Student: The target is the Gins51 C-terminal domain-containing protein from Nitrososphaerota.

Target sequence: MSDNPEKDVYDVLNELWRKELESEGLIKLPEDLARKLKEYIGSLKHYLKVSDKETLSAEIKEAAVEAVSRLVRELFELRLRKILRHVLNNTQPENLFQFEMRFYPNLLKLIQDYREDVEEMATAVAYQDWEQVKSRYEVVSFLKDVDQIVGPNLEVYGPFKAGDVASLPAETARNLELASVVRIIKVLEPRI

Starting minibinder sequence: SRRERLIERLASYKGKVDEERYKKLQKLSDRELDDLIIYKIRGKGLPDSEEEAEEFVEEFYKSL

Modelled complex:
Amino acid sequence: MSDNPEKDVYDVLNELWRKELESEGLIKLPEDLARKLKEYIGSLKHYLKVSDKETLSAEIKEAAVEAVSRLVRELFELRLRKILRHVLNNTQPENLFQFEMRFYPNLLKLIQDYREDVEEMATAVAYQDWEQVKSRYEVVSFLKDVDQIVGPNLEVYGPFKAGDVASLPAETARNLELASVVRIIKVLEPRI
Amino acid sequence: SRRERLIERLASYKGKVDEERYKKLQKLSDRELDDLIIYKIRGKGLPDSEEEAEEFVEEFYKSL
């Protein structure tokens, strides 16, 4: 009787389900499980498609299909819960099955995006200022005569003469300071 | 429901529903009923005709 595909499929699924239920981690599923399920369910549904669905034989075959289908859903529901636990705990699952290999990285990215949004909300003050930090300007005094300068936003500055004071993008001002072309002037803020 | 209809057919002998068997099957979870049906399929095979289906149900009935 081990040669009967219907018996083998249900018994295999039931044993896999039991092992999955008892294991903390994902169990290794047989590589041919999807093929065996397709063959079993497909043959029964083909029979049901071409037969009178009110017959007793059709009802028994439909019950067999439902029994296998329910066990597949239960097995993969157990596995989904474990996959979700791995995503939430930032641990890499082993033994992902075929479609789960594509599912897991997509789910991981969605959860990471969600957590990033939560962090943005939790630190809203810091995020509010980050664009201003990137566009910060410095006041400089020119040490040498300088021809026209093109800044990072294609803005044109100059020309300048030695002794001139100007406001430049911070990165430009720093580069010119490193080249001994300007001196950055520290602006003191009043205390209140 | 489809479940109740199936149980009624499995608890029937010669067109008559046996109430004791019907109630026994009604108490089963979906999973327990699945197990019983598949167990019988393992022993008898899936029916390919109405005659085989009636034999399946008769043997299922008698095993209850």

Tutor: Every structure and every effect on binding here is a computer prediction, not a measurement.

Student: Consider D34Q. Is it predicted to raise, lower, or preserve binding to the target?

Tutor: It lowers predicted binding sharply. The binder's Asp34, in helix 3, rests against target Ala67 and forms a salt bridge with target Arg70. Glutamine is longer and uncharged, and this mutant cannot be placed on the target with confidence. Losing the charge pair is a plausible cause. The starting design remains the parent sequence.

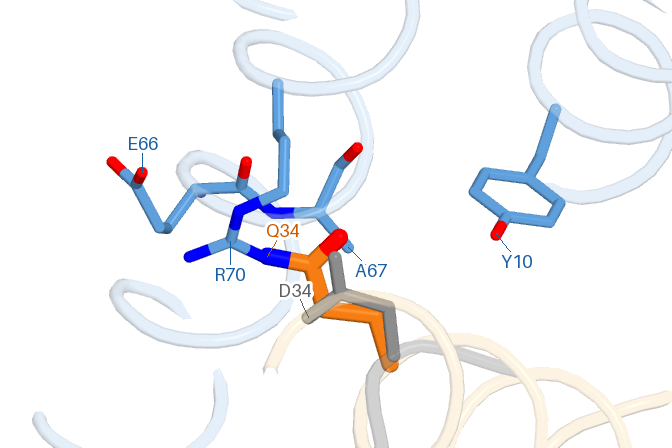
D34Q laid onto the parent's pose, with the old side chain in gray, the new one in orange, and target Tyr10, Glu66, Ala67 and Arg70 in blue. Each close-up shows one of several predicted models, with close polar atoms joined by dashes; the text counts only contacts that most of the models share.

Student: Does the R9E mutant show enhanced predicted affinity over the parent sequence?

Tutor: No, diminished. Arg9, in binder helix 1, lies against target Leu56 and Glu59 and makes a salt bridge with the latter. Glutamate still touches both, but the bridge is gone and like charges are now neighbors, which probably explains the decline. A new contact between binder Leu6 and target Ala63 does not make up for it.

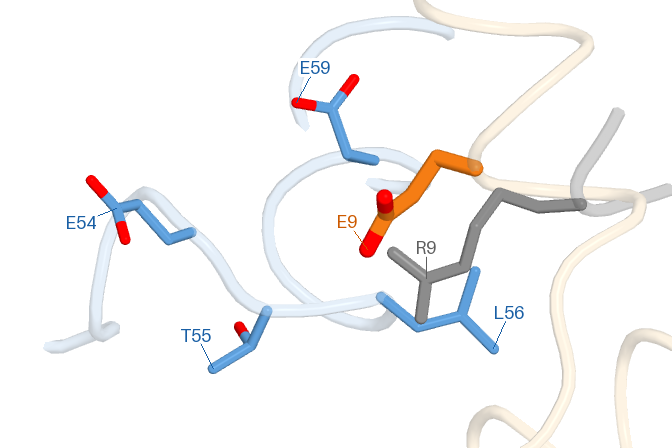
R9E beside target Glu54, Thr55, Leu56 and Glu59.

Student: True or false: compared with the parent sequence, D34A changes predicted binding very little.

Tutor: False; it deteriorates greatly. Alanine removes the carboxylate that pairs with target Arg70, and no reliable bound arrangement emerges. Since a smaller residue also fails, glutamine's extra length is unlikely to be the whole problem at this position.

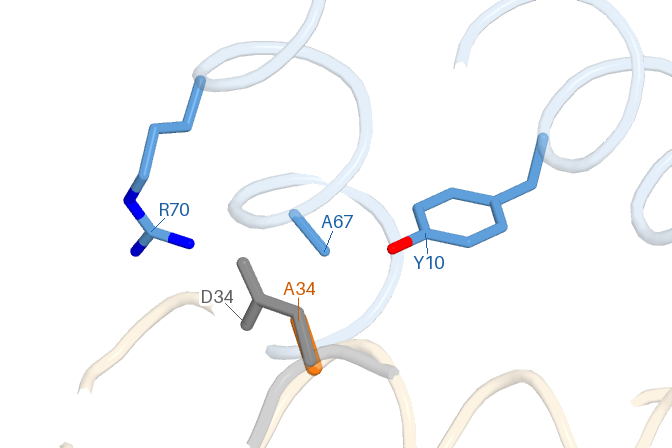
D34A with target Tyr10, Ala67 and Arg70.

Student: Consider R42K. Does modelled binding rise, fall, or hold?

Tutor: It rises. Arg42, in binder helix 3, touches target Lys7 and forms a salt bridge with target Asp11. Lysine keeps that bridge and leans on target Asp8 in place of Lys7. A positive side chain may be better off beside an acidic neighbor than a basic one. Binder Arg9 also gains a hydrogen bond to the backbone of target Glu54. R42K joins the parent sequence.

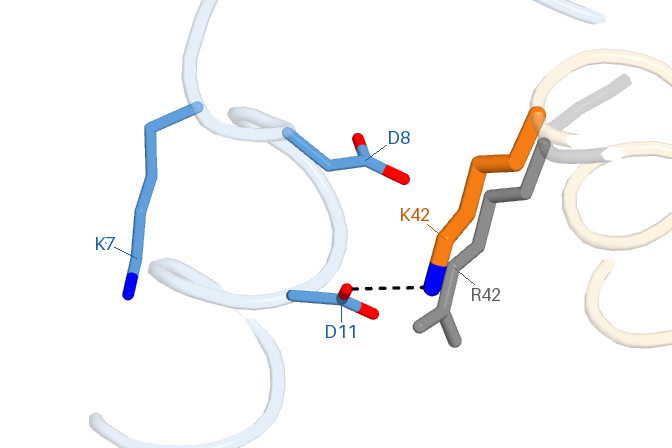
R42K with target Lys7, Asp8 and Asp11.

Student: Does R9A show enhanced computed affinity over this new parent sequence?

Tutor: No, diminished. Alanine still touches target Glu59, but it gives up the salt bridge, the contact with target Leu56 and the hydrogen bond to target Glu54. So simply removing the long, positive side chain seems to be costly, even without introducing an acid.

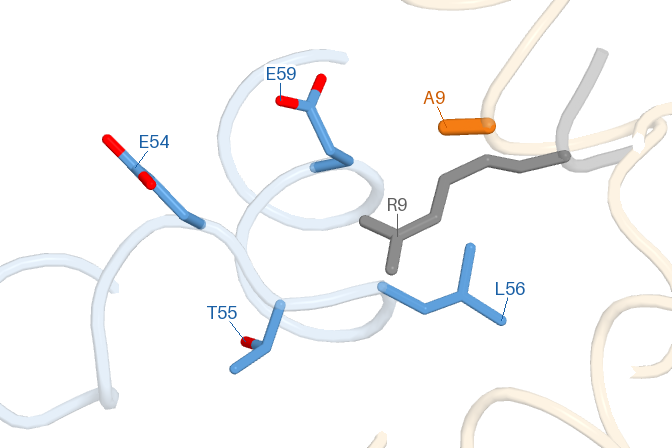
R9A beside target Glu54, Thr55, Leu56 and Glu59.

Student: True or false: now that the parent sequence carries R42K, D34A changes predicted binding very little.

Tutor: False; it again deteriorates greatly. This time there is a pose to inspect. Binder Ala34 keeps the contact with target Ala67 but cannot pair with target Arg70, and binder Asp30 loses its own contact and salt bridge with that arginine. This suggests that Asp34 helps hold Arg70 where both aspartates can reach it.

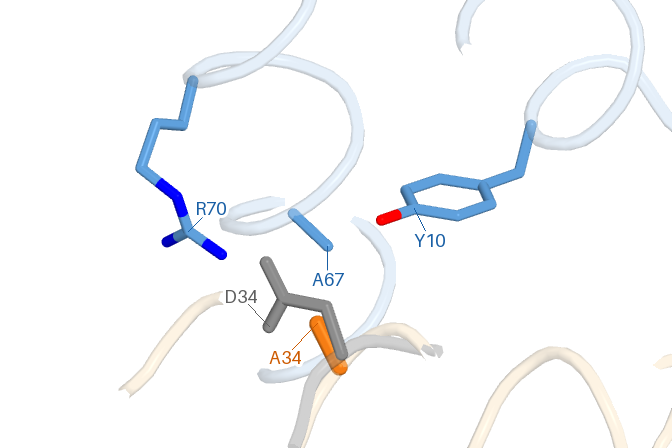
D34A in the R42K background, with target Tyr10, Ala67 and Arg70.

Student: Consider D34M. Is it expected to raise, lower, or preserve binding?

Tutor: To lower it, by a wide margin. Methionine could in principle offer target Ala67 more nonpolar surface, but it has no charge for target Arg70. The mutant's placement is too uncertain to describe its contacts. Hydrophobic bulk appears to be no substitute for the salt bridge.

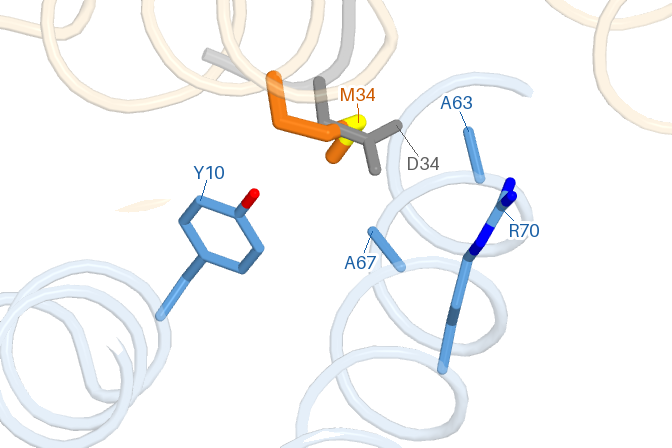
D34M with target Tyr10, Ala63, Ala67 and Arg70.

Student: Does the R31E mutant show enhanced predicted affinity over the parent sequence?

Tutor: No, much diminished. From binder helix 3, Arg31 hydrogen-bonds to target Asn14, lies along target Arg70, Leu71 and Glu74, and forms a salt bridge with Glu74. Glutamate retains only the contact with Arg70, and binder Arg9 also loses its hydrogen bond to target Glu54. The shorter, negative side chain probably lacks both the reach and the charge this spot needs.

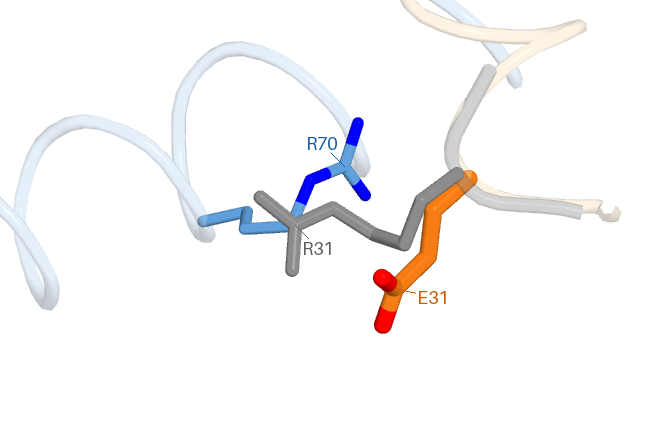
R31E with target Arg70, the parent binder laid onto the mutant's pose.

Student: True or false: P47L changes modelled binding very little relative to the parent sequence.

Tutor: False; it deteriorates severely. Pro47, in the binder loop before helix 4, sits against target Ser57 and Ile60, with a backbone hydrogen bond to target Lys61. Leucine keeps the Ile60 and Lys61 interactions and meets Ser57 through a backbone hydrogen bond. Nearby, however, binder Leu46 loses target Lys61, and binder Glu50 loses a hydrogen bond to Ser57. Gains elsewhere, including binder Tyr39 bonding to target Asp11, do not compensate. Proline's rigid ring may shape the loop so that its neighbors fit.

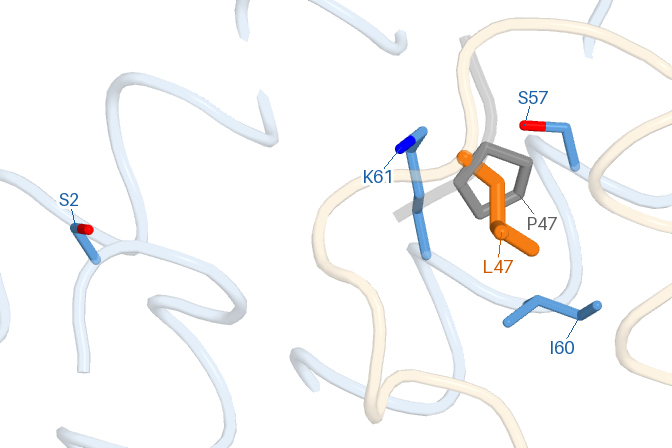
P47L with target Ser2, Ser57, Ile60 and Lys61.

Student: Consider D34K. Does it raise, lower, or preserve predicted binding?

Tutor: It lowers it steeply, and no trustworthy pose results. Lysine puts a positive charge where aspartate pairs with target Arg70, so attraction presumably turns into repulsion. Like the other replacements here, it lacks the carboxylate.

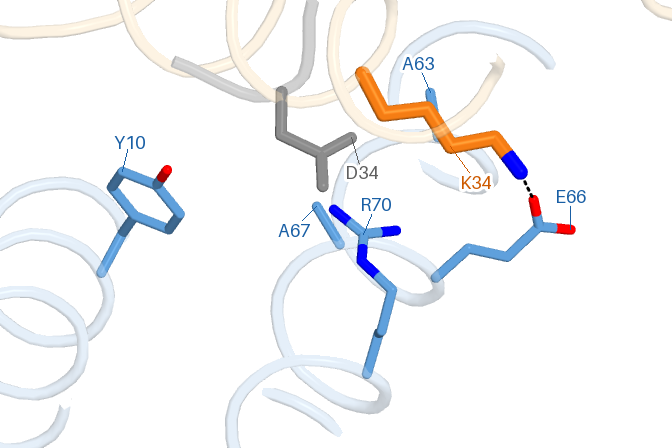
D34K with target Tyr10, Ala63, Glu66, Ala67 and Arg70.

Student: Does the I38M mutant show enhanced computed affinity over the parent sequence?

Tutor: Yes, enhanced. Ile38, in binder helix 3, nestles against target Tyr10, Ala64 and Ala67, and methionine touches the same residues. Elsewhere, binder Arg31 loses contact with target Leu71, so the contacts alone do not explain the gain. Perhaps a flexible, unbranched side chain fits this nonpolar patch more closely. The parent sequence now carries R42K+I38M.

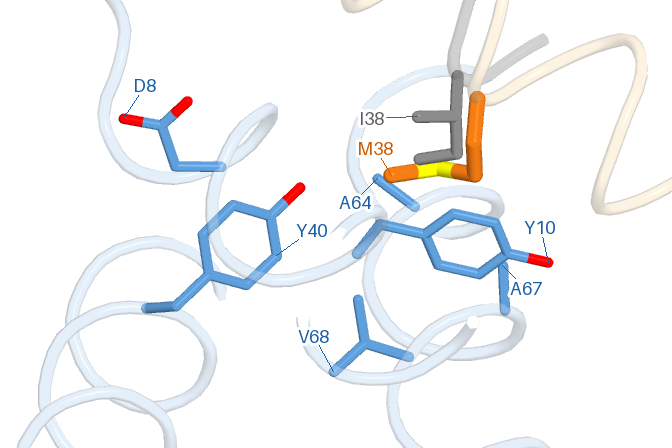
I38M among target Tyr10, Tyr40, Ala64, Ala67 and Val68.

Student: True or false: compared with that parent sequence, R9K changes predicted binding very little.

Tutor: True. Lysine keeps the contacts with target Leu56 and Glu59, including the salt bridge. The hydrogen bond to target Glu54 disappears, as does binder Arg5's bridge to Glu59, at little apparent cost. Together with R9E and R9A, this suggests that a long, positive side chain is what counts. The parent sequence keeps Arg9.

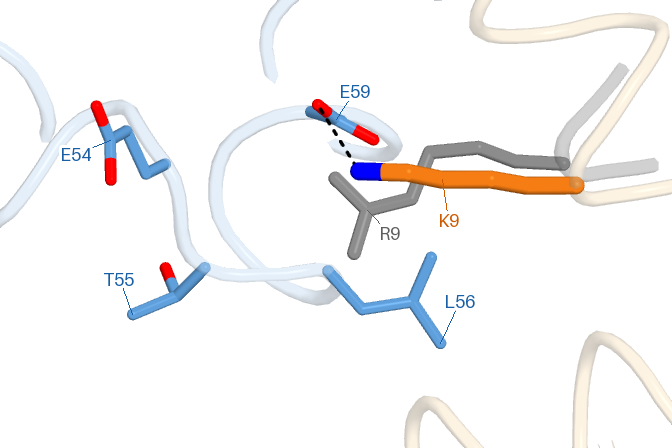
R9K beside target Glu54, Thr55, Leu56 and Glu59.

Student: Consider K23R. Is it predicted to raise, lower, or preserve binding?

Tutor: To preserve it. Position 23 is in binder helix 2, where neither lysine nor arginine makes a consistent contact with the target. Keeping the same charge away from the interface would be expected to matter little, and the mutation is not carried forward.

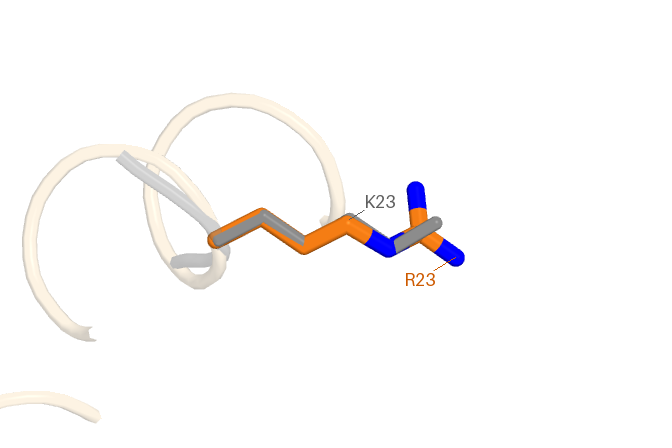
K23R, with no target residue near enough to be drawn.

Student: Does the L46I mutant show enhanced modelled affinity over the parent sequence?

Tutor: No, comparable. At this binder loop position, both leucine and isoleucine touch target Leu44 and Lys61. Other contacts shift: binder Pro47 slips off target Ser57, and binder Arg31 rests on target Trp17 instead of Arg70 and Glu74. A nonpolar side chain of the same size seems to serve about equally well, and Leu46 stays.

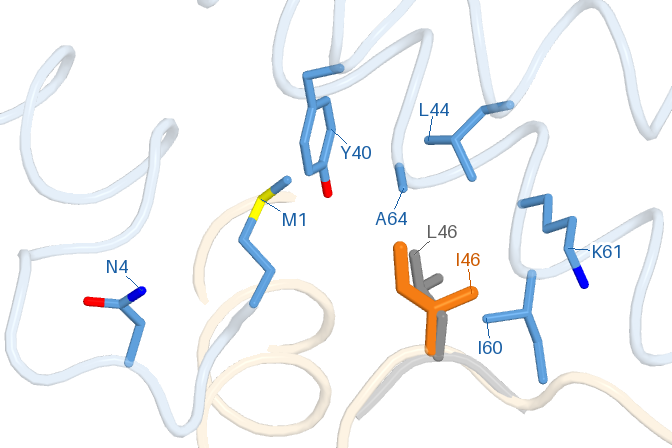
L46I among target Tyr40, Leu44, Ile60, Lys61 and Ala64.

Student: True or false: compared with the parent sequence, F56E changes predicted binding very little.

Tutor: False; it deteriorates greatly. Phe56, in binder helix 4, presses against target Ile60, whereas glutamate finds no lasting partner on the target. Helix 3 contacts also rearrange, with binder Arg31 and Lys42 losing some packing and binder Tyr39 meeting target Tyr10 and Asp11. A charged group probably suits the nonpolar Ile60 poorly, and losing the ring might also unsettle the binder's own fold.

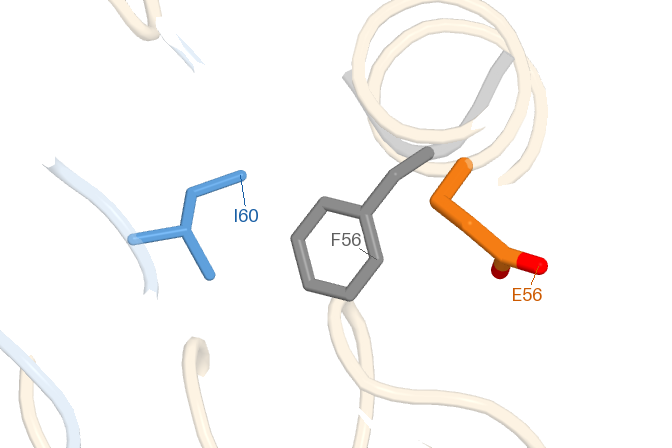
F56E with target Ile60.

Student: Which design comes out best overall?

Tutor: The one carrying R42K+I38M. It is predicted to bind far better than the starting design, and its interface is modelled with confidence.

Final sequence: SRRERLIERLASYKGKVDEERYKKLQKLSDRELDDLIMYKIKGKGLPDSEEEAEEFVEEFYKSL

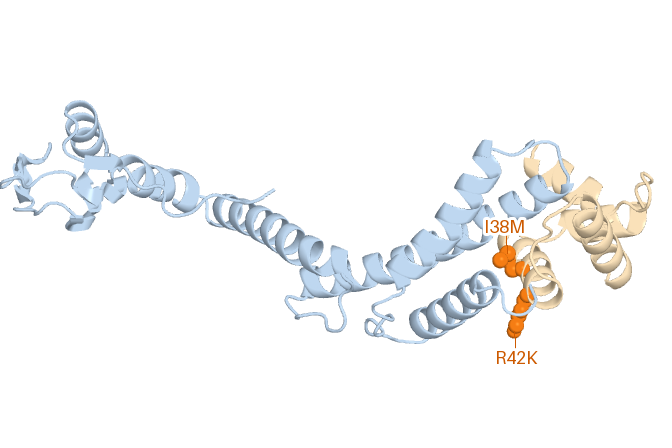
The final complex, with the target in pale blue, the binder in pale orange, and the R42K+I38M side chains as orange spheres.

Student: What does this target want from a binder?

Tutor: The predictions favor nonpolar packing flanked by complementary charges. On binder helix 3, they favor Asp34 facing target Arg70, Arg31 reaching target Asn14 and Glu74, and lysine over arginine at position 42, by target Asp11. Methionine is preferred to isoleucine at position 38, against target Tyr10, Ala64 and Ala67. On helix 1, position 9 does best with arginine or lysine opposite target Glu59.

Around target Ile60, the predictions favor keeping binder Pro47 and Phe56, while binder position 46 accepts leucine or isoleucine. Binder Glu50, Ala53 and Val57 also meet the target between Thr55 and Ser57, though no mutation tests them.

The changes predicted to cost most are replacing the binder's Asp34 with a neutral or positive residue, putting glutamate at position 31 or 56, and exchanging the loop proline for leucine. Removing the positive charge at position 9 carries a smaller but clear predicted cost.